Designing a minibinder against endonuclease III

The target is endonuclease III from an Anaerolineales bacterium, a member of a well-known family of DNA repair enzymes that remove damaged bases. The binder is a 63-residue minibinder built from helices. Every structure and every outcome described here comes from a computer model; nothing was measured in a laboratory.

Target sequence: MVLQENQTEIELSNEANQRDSVMELLRLLQEQHPDARCQLEYDNPLQLMIAAILTAQSTERKVNQITPLLFSRYETAAEFAAASRQDLEKLIRPTGFYRQKARYIQGACEILLEEHDGEVPRHMDALLKLPGISRKIANIILAEAFEQEEGIVVDTHVMRVAQRLGLTEQRHPKQIELDLMESFPRQNWSEAAYLLSFHGNRVCYNRRPNCTRCPLNDICPASQG

Starting design: MTLMEMMLKAVMSSDKEYNDDDYMDLFDDIIVESGQDDKFMETGITADEFIERLMKELDELER

A model of the two together, with the target as the first chain:
């Protein structure tokens, strides 16, 4: 008979992927990041979809700087689809990659008009057919606009933090998402994504992680000393 | 000046502690100011990969 009684390491170690351990991890991260949530500013699902397309290879902060004017000029899928390409490009230029993003926005809105009565669809398969809509963006839309938990958004911050905490050994975002979905209760999928993302951005930096300010420092297998 | 050289110059001339979004905001400003969006797209790397390379360069310069 072998007794495995190491209580100090079990609660957040790779071997202790217990429901209670992940819930305590979430609690600690929530205390550190009480504002962890979607930072995109929007009034409706169409605005959210467009803002999310604009965040590709950009930031929510940058997107929010331009969307007030953008959304004052164009309100409906029909208006976005009919917009002058050059006028749209000019408005969104500060987010970078603006020619591709303008094409995606107008292409997505054309499909909304043709196939969805000008409305953003409420399911993953339809969203993934829209140009510029990755699984990451689709999950943002489903969770934020429609309160549907269909997956865990895995950005570069989530990947890094999940790997450092030992929540996954995978390197591909889709495989990481599957590991995280198995670890966290479904109702917490969006919350976990935002908490991990905010933590990676604010504390667990790619470069020189700030482990002295990390609430998980004492139990993190990757803690830097 | 290359994009990497512009990024390095901006970061090293600042006293700011950069979080990951700060690097991305800087990249967005520089890519727009330089007009190199299309040229950057031709490289086939993502902005995130470019920033990871930047971070490695900064680490090397600070050793």
């Amino acid at each position: 008979m072998v007794l495995q009684e190491n209580q100090t390491e079990i609660e957040l170690s790779n071997e202790a992927n217990q429901r209670d351990s992940v819930m305590e991890l979430l609690r600690l991260l929530q205390e550190q990041h009480p504002d962890a949530r979607c930072q995109l500013e929007y009034d409706n699902p169409l605005q959210l979809m467009i803002a999310a397309i604009l965040t590709a290879q950009s930031t929510e902060r940058k997107v929010n700087q331009i969307t007030p004017l953008l959304f004052s000029r164009y309100e409906t899928a029909a208006e976005f689809a009919a917009a002058s390409r050059q006028d749209l490009e000019k408005l969104i230029r500060p987010t970078g990659f603006y020619r591709q993003k303008a094409r995606y926005i107008q292409g997505a809105c054309e499909i909304l008009l043709e196939e969805h009565d000008g409305e953003v669809p409420r399911h993953m398969d339809a969203l993934l057919k829209l140009p510029g809509i990755s699984r990451k963006i689709a999950n943002i839309i489903l969770a934020e606009a429609f309160e549907q938990e269909e997956g865990i958004v895995v950005d570069t911050h989530v990947m890094r933090v999940a790997q450092r905490l030992g929540l996954t050994e995978q390197r591909h975002p889709k495989q990481i998402e599957l590991d995280l979905m198995e670890s966290f209760p479904r109702q917490n999928w969006s919350e976990a994504a935002y908490l991990l993302s905010f933590h990676g951005n604010r504390v667990c930096y790619n470069r020189r992680p700030n482990c002295t300010r990390c609430p998980l420092n004492d139990i993190c297998p990757a803690s830097q000393g | 000046m290359t994009l990497m050289e512009m990024m390095l110059k901006a970061v090293m001339s600042s006293d700011k502690e950069y979080n990951d979004d700060d690097y991305m905001d800087l990249f967005d400003d520089i890519i727009v100011e330089s007009g190199q969006d299309d040229k950057f797209m031709e490289t086939g790397i993502t902005a995130d990969e470019f920033i990871e390379r930047l971070m490695k360069e900064l680490d090397e310069l600070e050793r």

The site on the target combines helices and loops. It is rich in positive charge, with R61, K62, R93, R99, R160, R207 and R208, and it also offers aromatic F97, Y98 and Y205 and polar N201 and N206. The starting binder meets it mainly through helix 2, which runs along R61, H157, R160 and N201, and helix 4, which reaches Q57, N206 and R207. Helix 3 sits near F97 and R99. Each round below mutates the current lead, which is replaced only when a variant ranks better.

1. What happens when the binder's M24 and E62 both become hydrophobic, through M24V and E62W? In the starting design, M24 on helix 2 rests against the target's S58 and T59, while E62 on helix 4 forms salt bridges with R207 and R208. The pair ranks far worse, and the starting design remains the current lead. The model finds no placement it trusts, so there are no new contacts to read. A likely factor is that tryptophan has no charge to offer two arginines, but the round can't separate that from the loss of methionine.

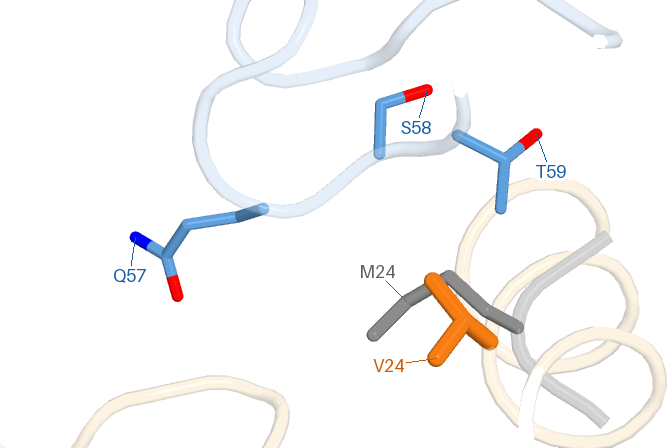
Binder mutation M24V beside the target's Q57, S58 and T59, with the old side chain in gray, the new one in orange and the target's residues in blue. Each close-up shows one of several predicted models, with close polar atoms joined by dashes; the text follows the consensus of the predictions, so the two can differ.

2. Can longer or larger side chains do more at three contact points, with D25E, A47Y and D59E? D25 hydrogen-bonds to the target's T59 and pairs with R61; A47, at the start of helix 4, makes a backbone hydrogen bond to Q57; D59 pairs with R207. The modelled interaction gets weaker, and the lead stays as it is. E25 keeps R61 but loses its hydrogen bond to T59, Y47 only grazes Q57, and E59 has almost no hold on R207. Since both acids keep their charge, side-chain size is the likelier issue, though the three mutations can't be ranked against each other.

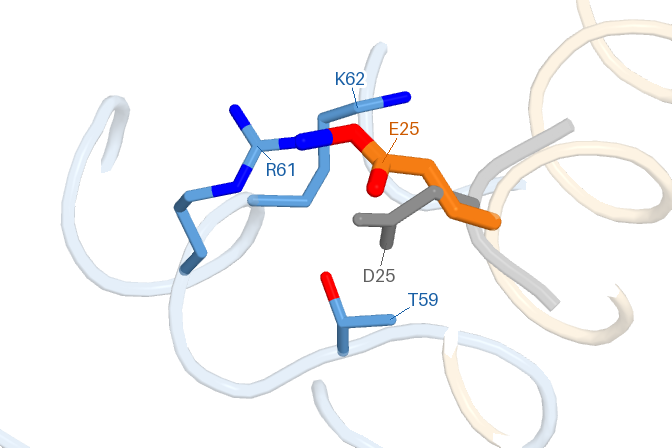
Binder mutation D25E beside the target's T59, R61 and K62.

3. Should two methionines at the interface become acids, through M41E and M55E? M41 on helix 3 lies against the target's F97 and Q100; M55 on helix 4 touches N206 and R207 and makes a backbone hydrogen bond to R207. This variant ranks better and becomes the current lead, carrying both mutations. E55 now hydrogen-bonds to N206 while still resting against N206 and R207, and E41 stays against F97. Elsewhere, D37 gains a salt bridge with R93. A polar, negative side chain probably suits the surroundings of N206 and R207 better than methionine, but the gain belongs to the pair.

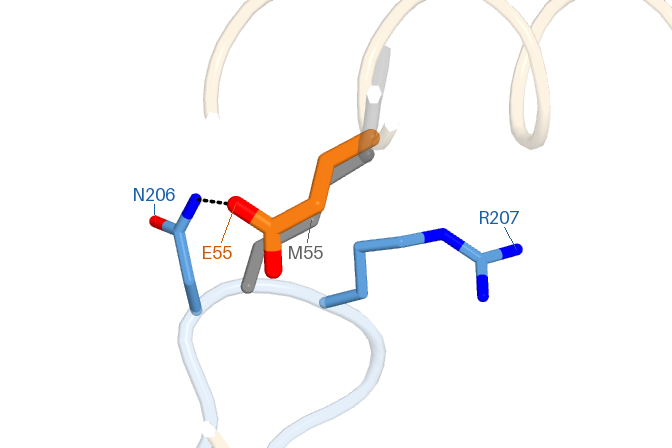
Binder mutation M55E beside the target's N206 and R207.

4. Could an aromatic ring replace an acid on helix 2, with D20Y, while E41M restores methionine on helix 3? D20 is a busy residue: its side chain hydrogen-bonds to the target's H157 and pairs with R160, and its backbone hydrogen-bonds to N201. E41 rests against F97. The combination is computed to be highly unfavorable, and the lead is unchanged. Y20 lies against T156 and H157 but loses all those polar links, while M41 only skims F97 and Q100. Tyrosine carries no negative charge to pair with R160, which plausibly accounts for part of the loss.

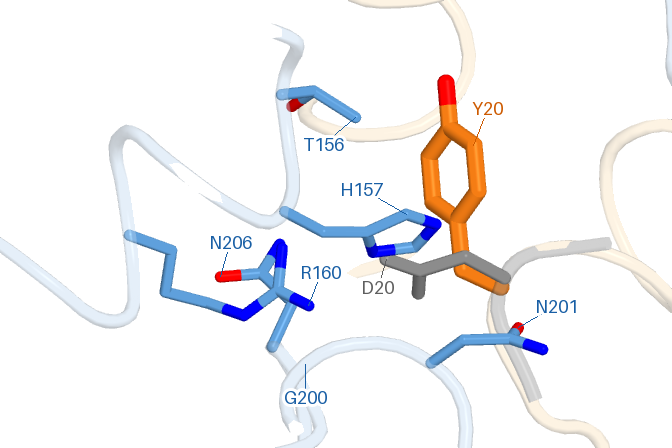
Binder mutation D20Y beside the target's T156, H157, R160, G200, N201 and N206.

5. How much do N19 and D37 matter, if tested with N19H and D37A? N19, in the loop before helix 2, touches the target's N201 and Y205. D37, at the start of helix 3, pairs with R93 and rests against Y98. The modelled interface deteriorates sharply, so neither mutation is carried forward. H19 keeps Y205 but not N201, and A37 reaches nothing on the target. Several new hydrogen bonds appear elsewhere, including one from D21 to H157, without rescuing the ranking. Alanine has no charge for R93, a reasonable partial explanation, although the histidine may also contribute.

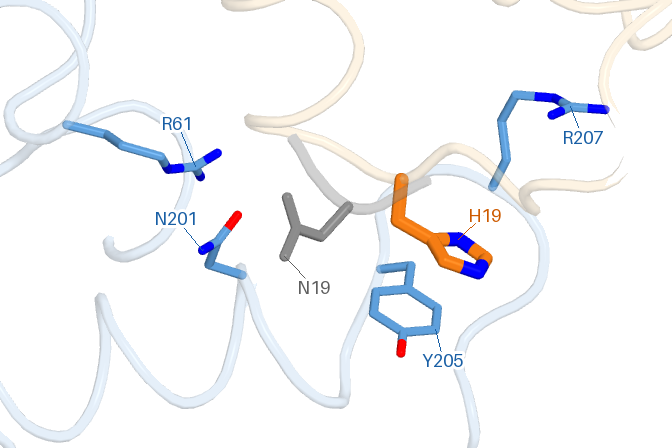
Binder mutation N19H beside the target's R61, N201, Y205 and R207.

6. What if the charge at the edge of helix 2 is reversed by E17K, with D20Y alongside? E17 hydrogen-bonds to the target's Y205 and rests against it; D20 still serves H157, R160 and N201. The result is a large predicted loss, and the lead stands. K17 makes only slight contact with Y205. Y20 stays against H157 and keeps the backbone hydrogen bond to N201, yet its side chain no longer bonds to H157 or pairs with R160. Both mutations remove negative charge from a binder facing a positive site, which probably hurts, but their shares are unknown.

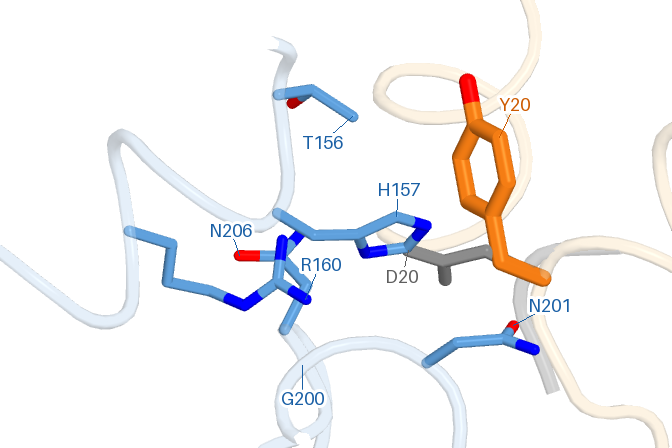
Binder mutation D20Y beside the target's T156, H157, R160, G200, N201 and N206.

7. Does the interface need a charge at position 22 and a ring at position 40, or will D22N and F40L serve? D22 on helix 2 pairs with the target's R61, and F40 on helix 3 rests against F97. The variant ranks far worse and is set aside. N22 loses its hold on the target, whereas L40 still lies against F97. E17 also lets go of Y205. Neutral asparagine can't form a salt bridge with R61, so that is the clearest suspect; leucine's lack of an aromatic ring could matter too.

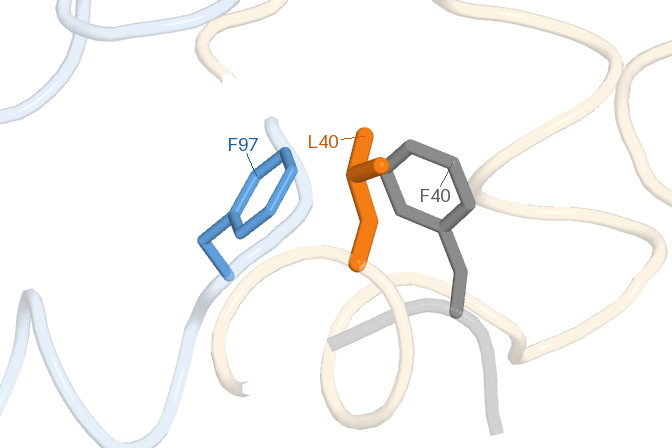
Binder mutation F40L beside the target's F97.

8. Can three contact residues be exchanged at once, through D20A, E55T and L58D? D20 binds H157, R160 and N201 on the target, E55 hydrogen-bonds to N206 and rests against R207, and L58 on helix 4 also covers R207. In the model, the interaction becomes far weaker, and the current lead holds. No trustworthy placement emerges, so the new side chains can't be assigned contacts. Alanine at 20 can neither pair with R160 nor hydrogen-bond through its side chain, a likely handicap, but with three mutations the blame stays shared.

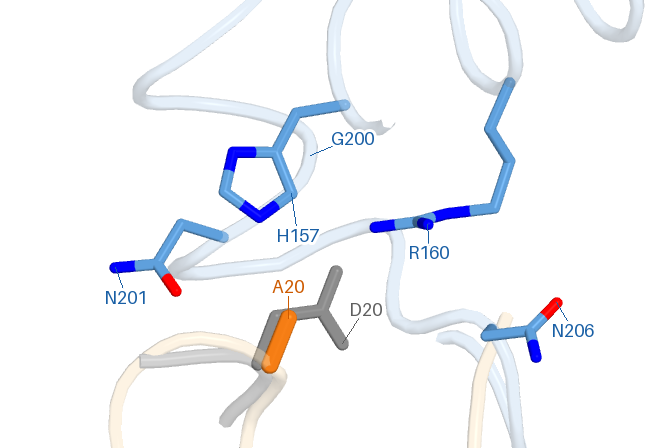
Binder mutation D20A, laid onto the earlier design's pose, beside the target's H157, R160, G200, N201 and N206.

9. Can mutations away from the target matter at all? L8I on helix 1, K39E on helix 3 and L54F on helix 4 replace residues that make no lasting contact with it. The trio ranks better and becomes the current lead, with all three carried forward. None of the new side chains touches the target either. The one listed gain is at E41, whose side chain now hydrogen-bonds to the backbone of F97. The contacts don't explain much here. Exchanging a positive lysine for a negative glutamate may suit a positive site, but that is only a possibility.

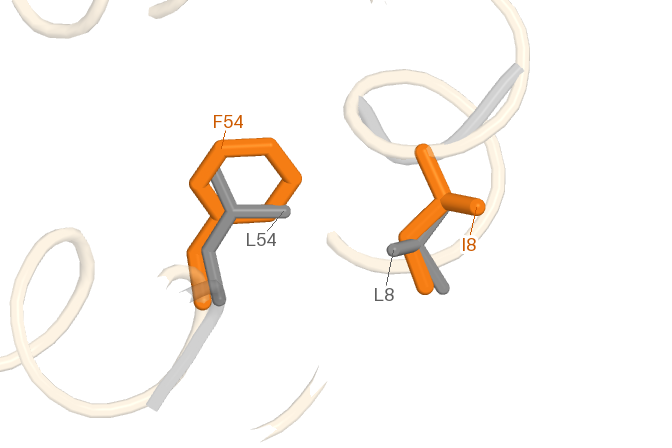
Binder mutations L8I and L54F, with no target residue close enough to be drawn.

10. What do E17L, E55D and D59F do to the binder's grip near Y205 and R207? In the lead, E17 hydrogen-bonds to the target's Y205, E55 hydrogen-bonds to N206 and lies against R207, and D59 pairs with R207. Together the mutations are computed to be very unfavorable, and the lead is kept. L17 scarcely meets Y205. D55 keeps N206 and even gains a salt bridge with R207, while F59 touches that arginine without pairing with it. L58 loses its contact there as well. Swapping acids for hydrophobic residues at 17 and 59 gives up polar bonding, a probable cause that the round can't divide.

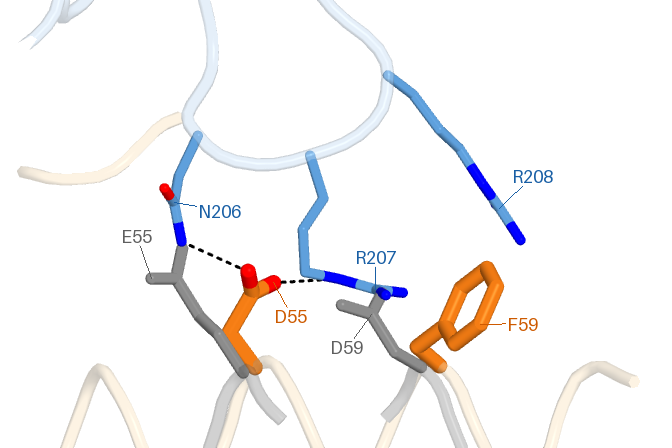
Binder mutations E55D and D59F beside the target's N206, R207 and R208.

11. How does the lead respond to E41R, L58I and E62I? E41 hydrogen-bonds to the backbone of the target's F97 and rests against its ring; L58 covers R207; E62 pairs with R207 and R208. The modelled interface deteriorates badly, leaving the lead in place. The model can't settle the complex reliably, so the new contacts are unknown. E41R adds positive charge and E62I removes negative charge, both likely to be unwelcome near so many arginines, though the effect of L58I is hidden among them.

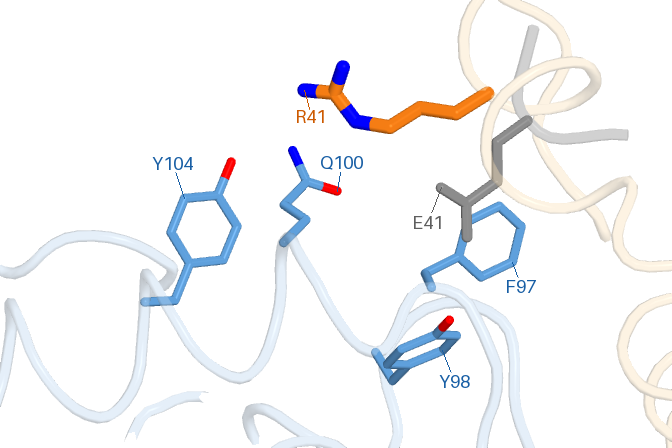
Binder mutation E41R beside the target's F97, Y98, Q100 and Y104.

12. Might D20Y fare differently when paired with L58E? D20 still links to the target's H157, R160 and N201, and L58 still rests against R207. The pair brings a heavy predicted loss, and neither mutation is kept. Y20 lies against H157 and N201 without the former hydrogen bonds or salt bridge, and E58 finds no lasting partner. D59 gains a salt bridge with R208, but E62 gives up R207. As before, an uncharged tyrosine can't replace the aspartate's pairing with R160, which probably contributes alongside the change at 58.

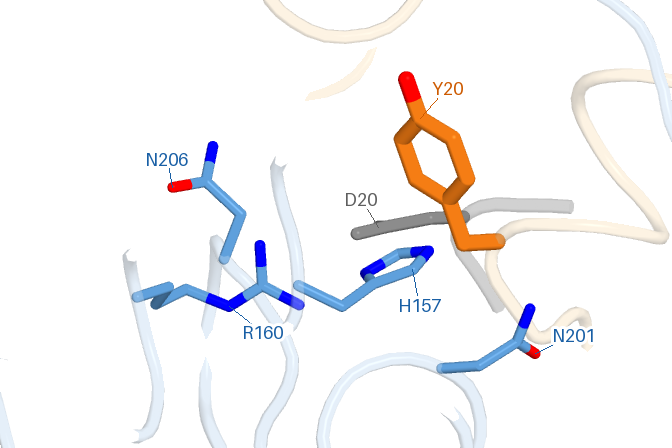
Binder mutation D20Y beside the target's H157, R160, N201 and N206.

13. Will gentler-looking replacements work in E17L, D38E and F40I? E17 hydrogen-bonds to the target's Y205, D38 on helix 3 pairs with R99, and F40 rests against F97. This set ranks far worse, so the lead carries on unchanged. Again the model offers no dependable placement, and there are no contacts to explain the result. Leucine's inability to hydrogen-bond to Y205 through its side chain is one plausible weakness; D38E, which keeps its charge, can't be judged separately.

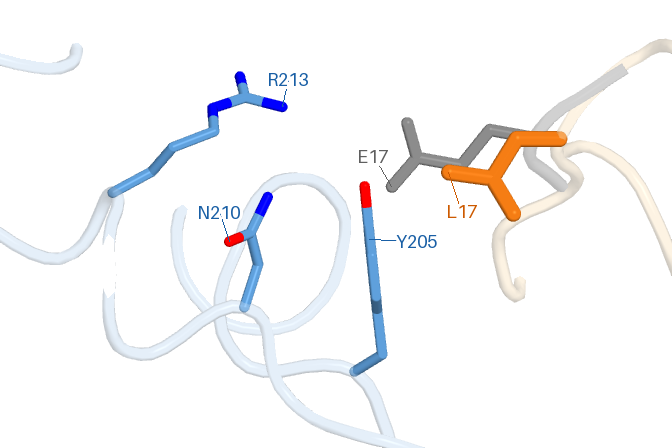
Binder mutation E17L, laid onto the earlier design's pose, beside the target's Y205, N210 and R213.

14. Can two acids become neutral amides, through D28N and E55Q? D28 on helix 2 hydrogen-bonds to the target's S58, and E55 hydrogen-bonds to N206 while resting against R207. The modelled interaction gets stronger, and this variant becomes the current lead with both mutations. The side chain of N28 now hydrogen-bonds to the backbone of Q57. Q55 keeps its bond to N206 and lies against both N206 and R207. Amides lose the charge but can still hydrogen-bond, which seems to be enough at these two positions; the round doesn't show which one helps more.

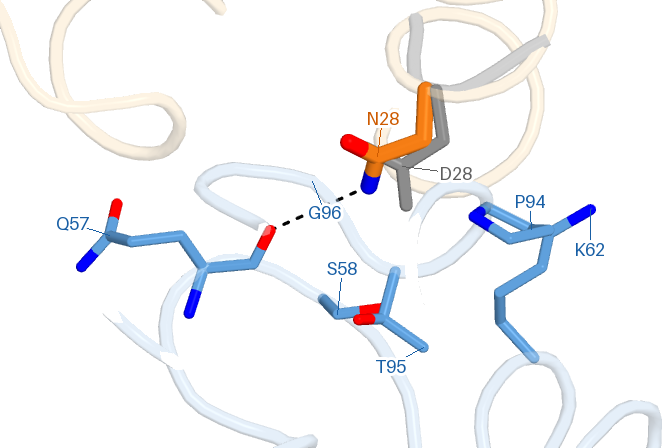
Binder mutation D28N beside the target's Q57, S58, K62, P94, T95 and G96.

15. Does it matter if position 55 returns to glutamate, with Q55E, while E57R changes a helix 4 residue that doesn't meet the target? Q55 hydrogen-bonds to the target's N206 and touches R207. The variant ranks about the same, so the lead is not replaced. E55 makes the same contacts as Q55, and R57 still reaches nothing. The hydrogen bond to H157 merely passes from D21 to D20. Glutamine and glutamate are similar in size and both polar, which may be why they look interchangeable here, unless E57R masks a small difference.

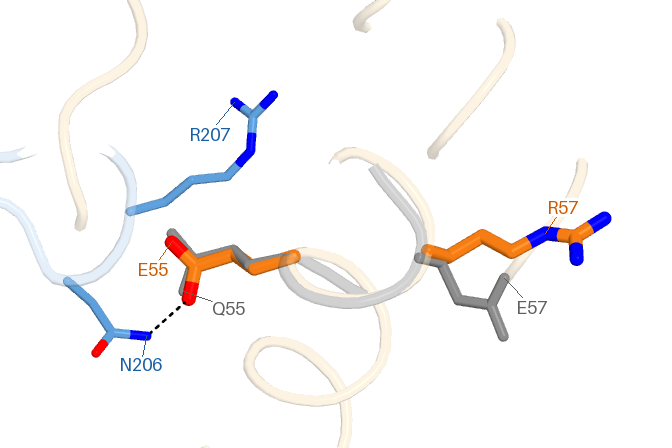
Binder mutations Q55E and E57R beside the target's N206 and R207.

16. What if E57R is paired instead with E42A on helix 3? Neither E42 nor E57 has a lasting contact with the target. The predicted ranking is essentially level, and the current lead stays. A42 and R57 remain without partners; the only listed change is that D21 loses its hydrogen bond to H157. With both side chains away from the target, a small effect is unsurprising, although two opposing effects could also cancel.

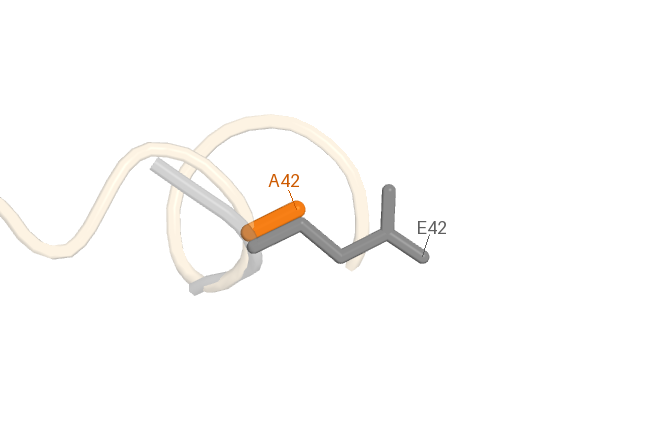
Binder mutation E42A, with no target residue close enough to be drawn.

The overall best is the lead from round 14, which differs from the start by L8I, D28N, K39E, M41E, L54F and M55Q. It is predicted to rank far better than the starting design, and the model is confident in its placement.

Final design: MTLMEMMIKAVMSSDKEYNDDDYMDLFNDIIVESGQDDEFEETGITADEFIERFQKELDELER

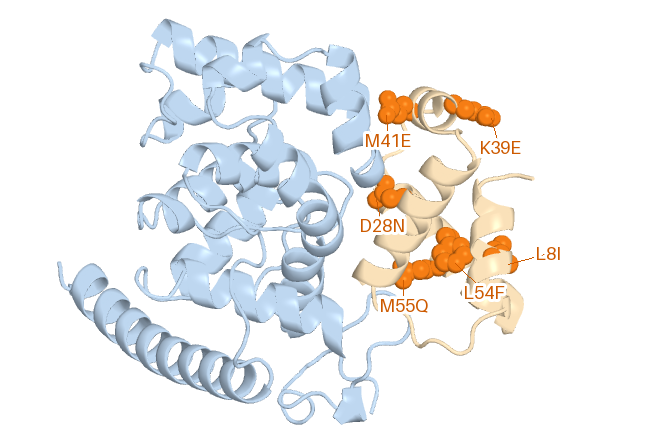
The whole final complex, with the target in pale blue, the binder in pale orange and the side chains that differ from the start as orange spheres.

What does this target want from a binder? Above all, the predictions favor acids placed opposite its positive residues. In the final model, D22 and D25 pair with R61, D29 with K62, D37 with R93, D38 with R99, D20 with R160, D59 with R207, and E62 with R207 and R208. D20 has the most repeated support: tyrosine or alanine there always came with a far worse ranking, though always beside another mutation. Length may matter too, since glutamate at 25 and 59 appeared in a weaker variant.

Not every position needs a charge. Position 55 favors a polar side chain that reaches N206, with glutamine and glutamate looking equivalent, and asparagine at 28 serves well. E17 suits Y205, while lysine and leucine there appeared only in losing combinations. Near F97, the model favors F40 and E41. L58 beside R207, M24 beside S58 and T59, and small A47 beside Q57 are also best left alone, on less certain evidence.

The predictions advise against adding positive charge at the interface, replacing paired acids with hydrophobic or neutral residues, and crowding position 47. Residues away from the target deserve attention as well: the mutations at 8, 39 and 54 helped as a group, for reasons the contacts leave open.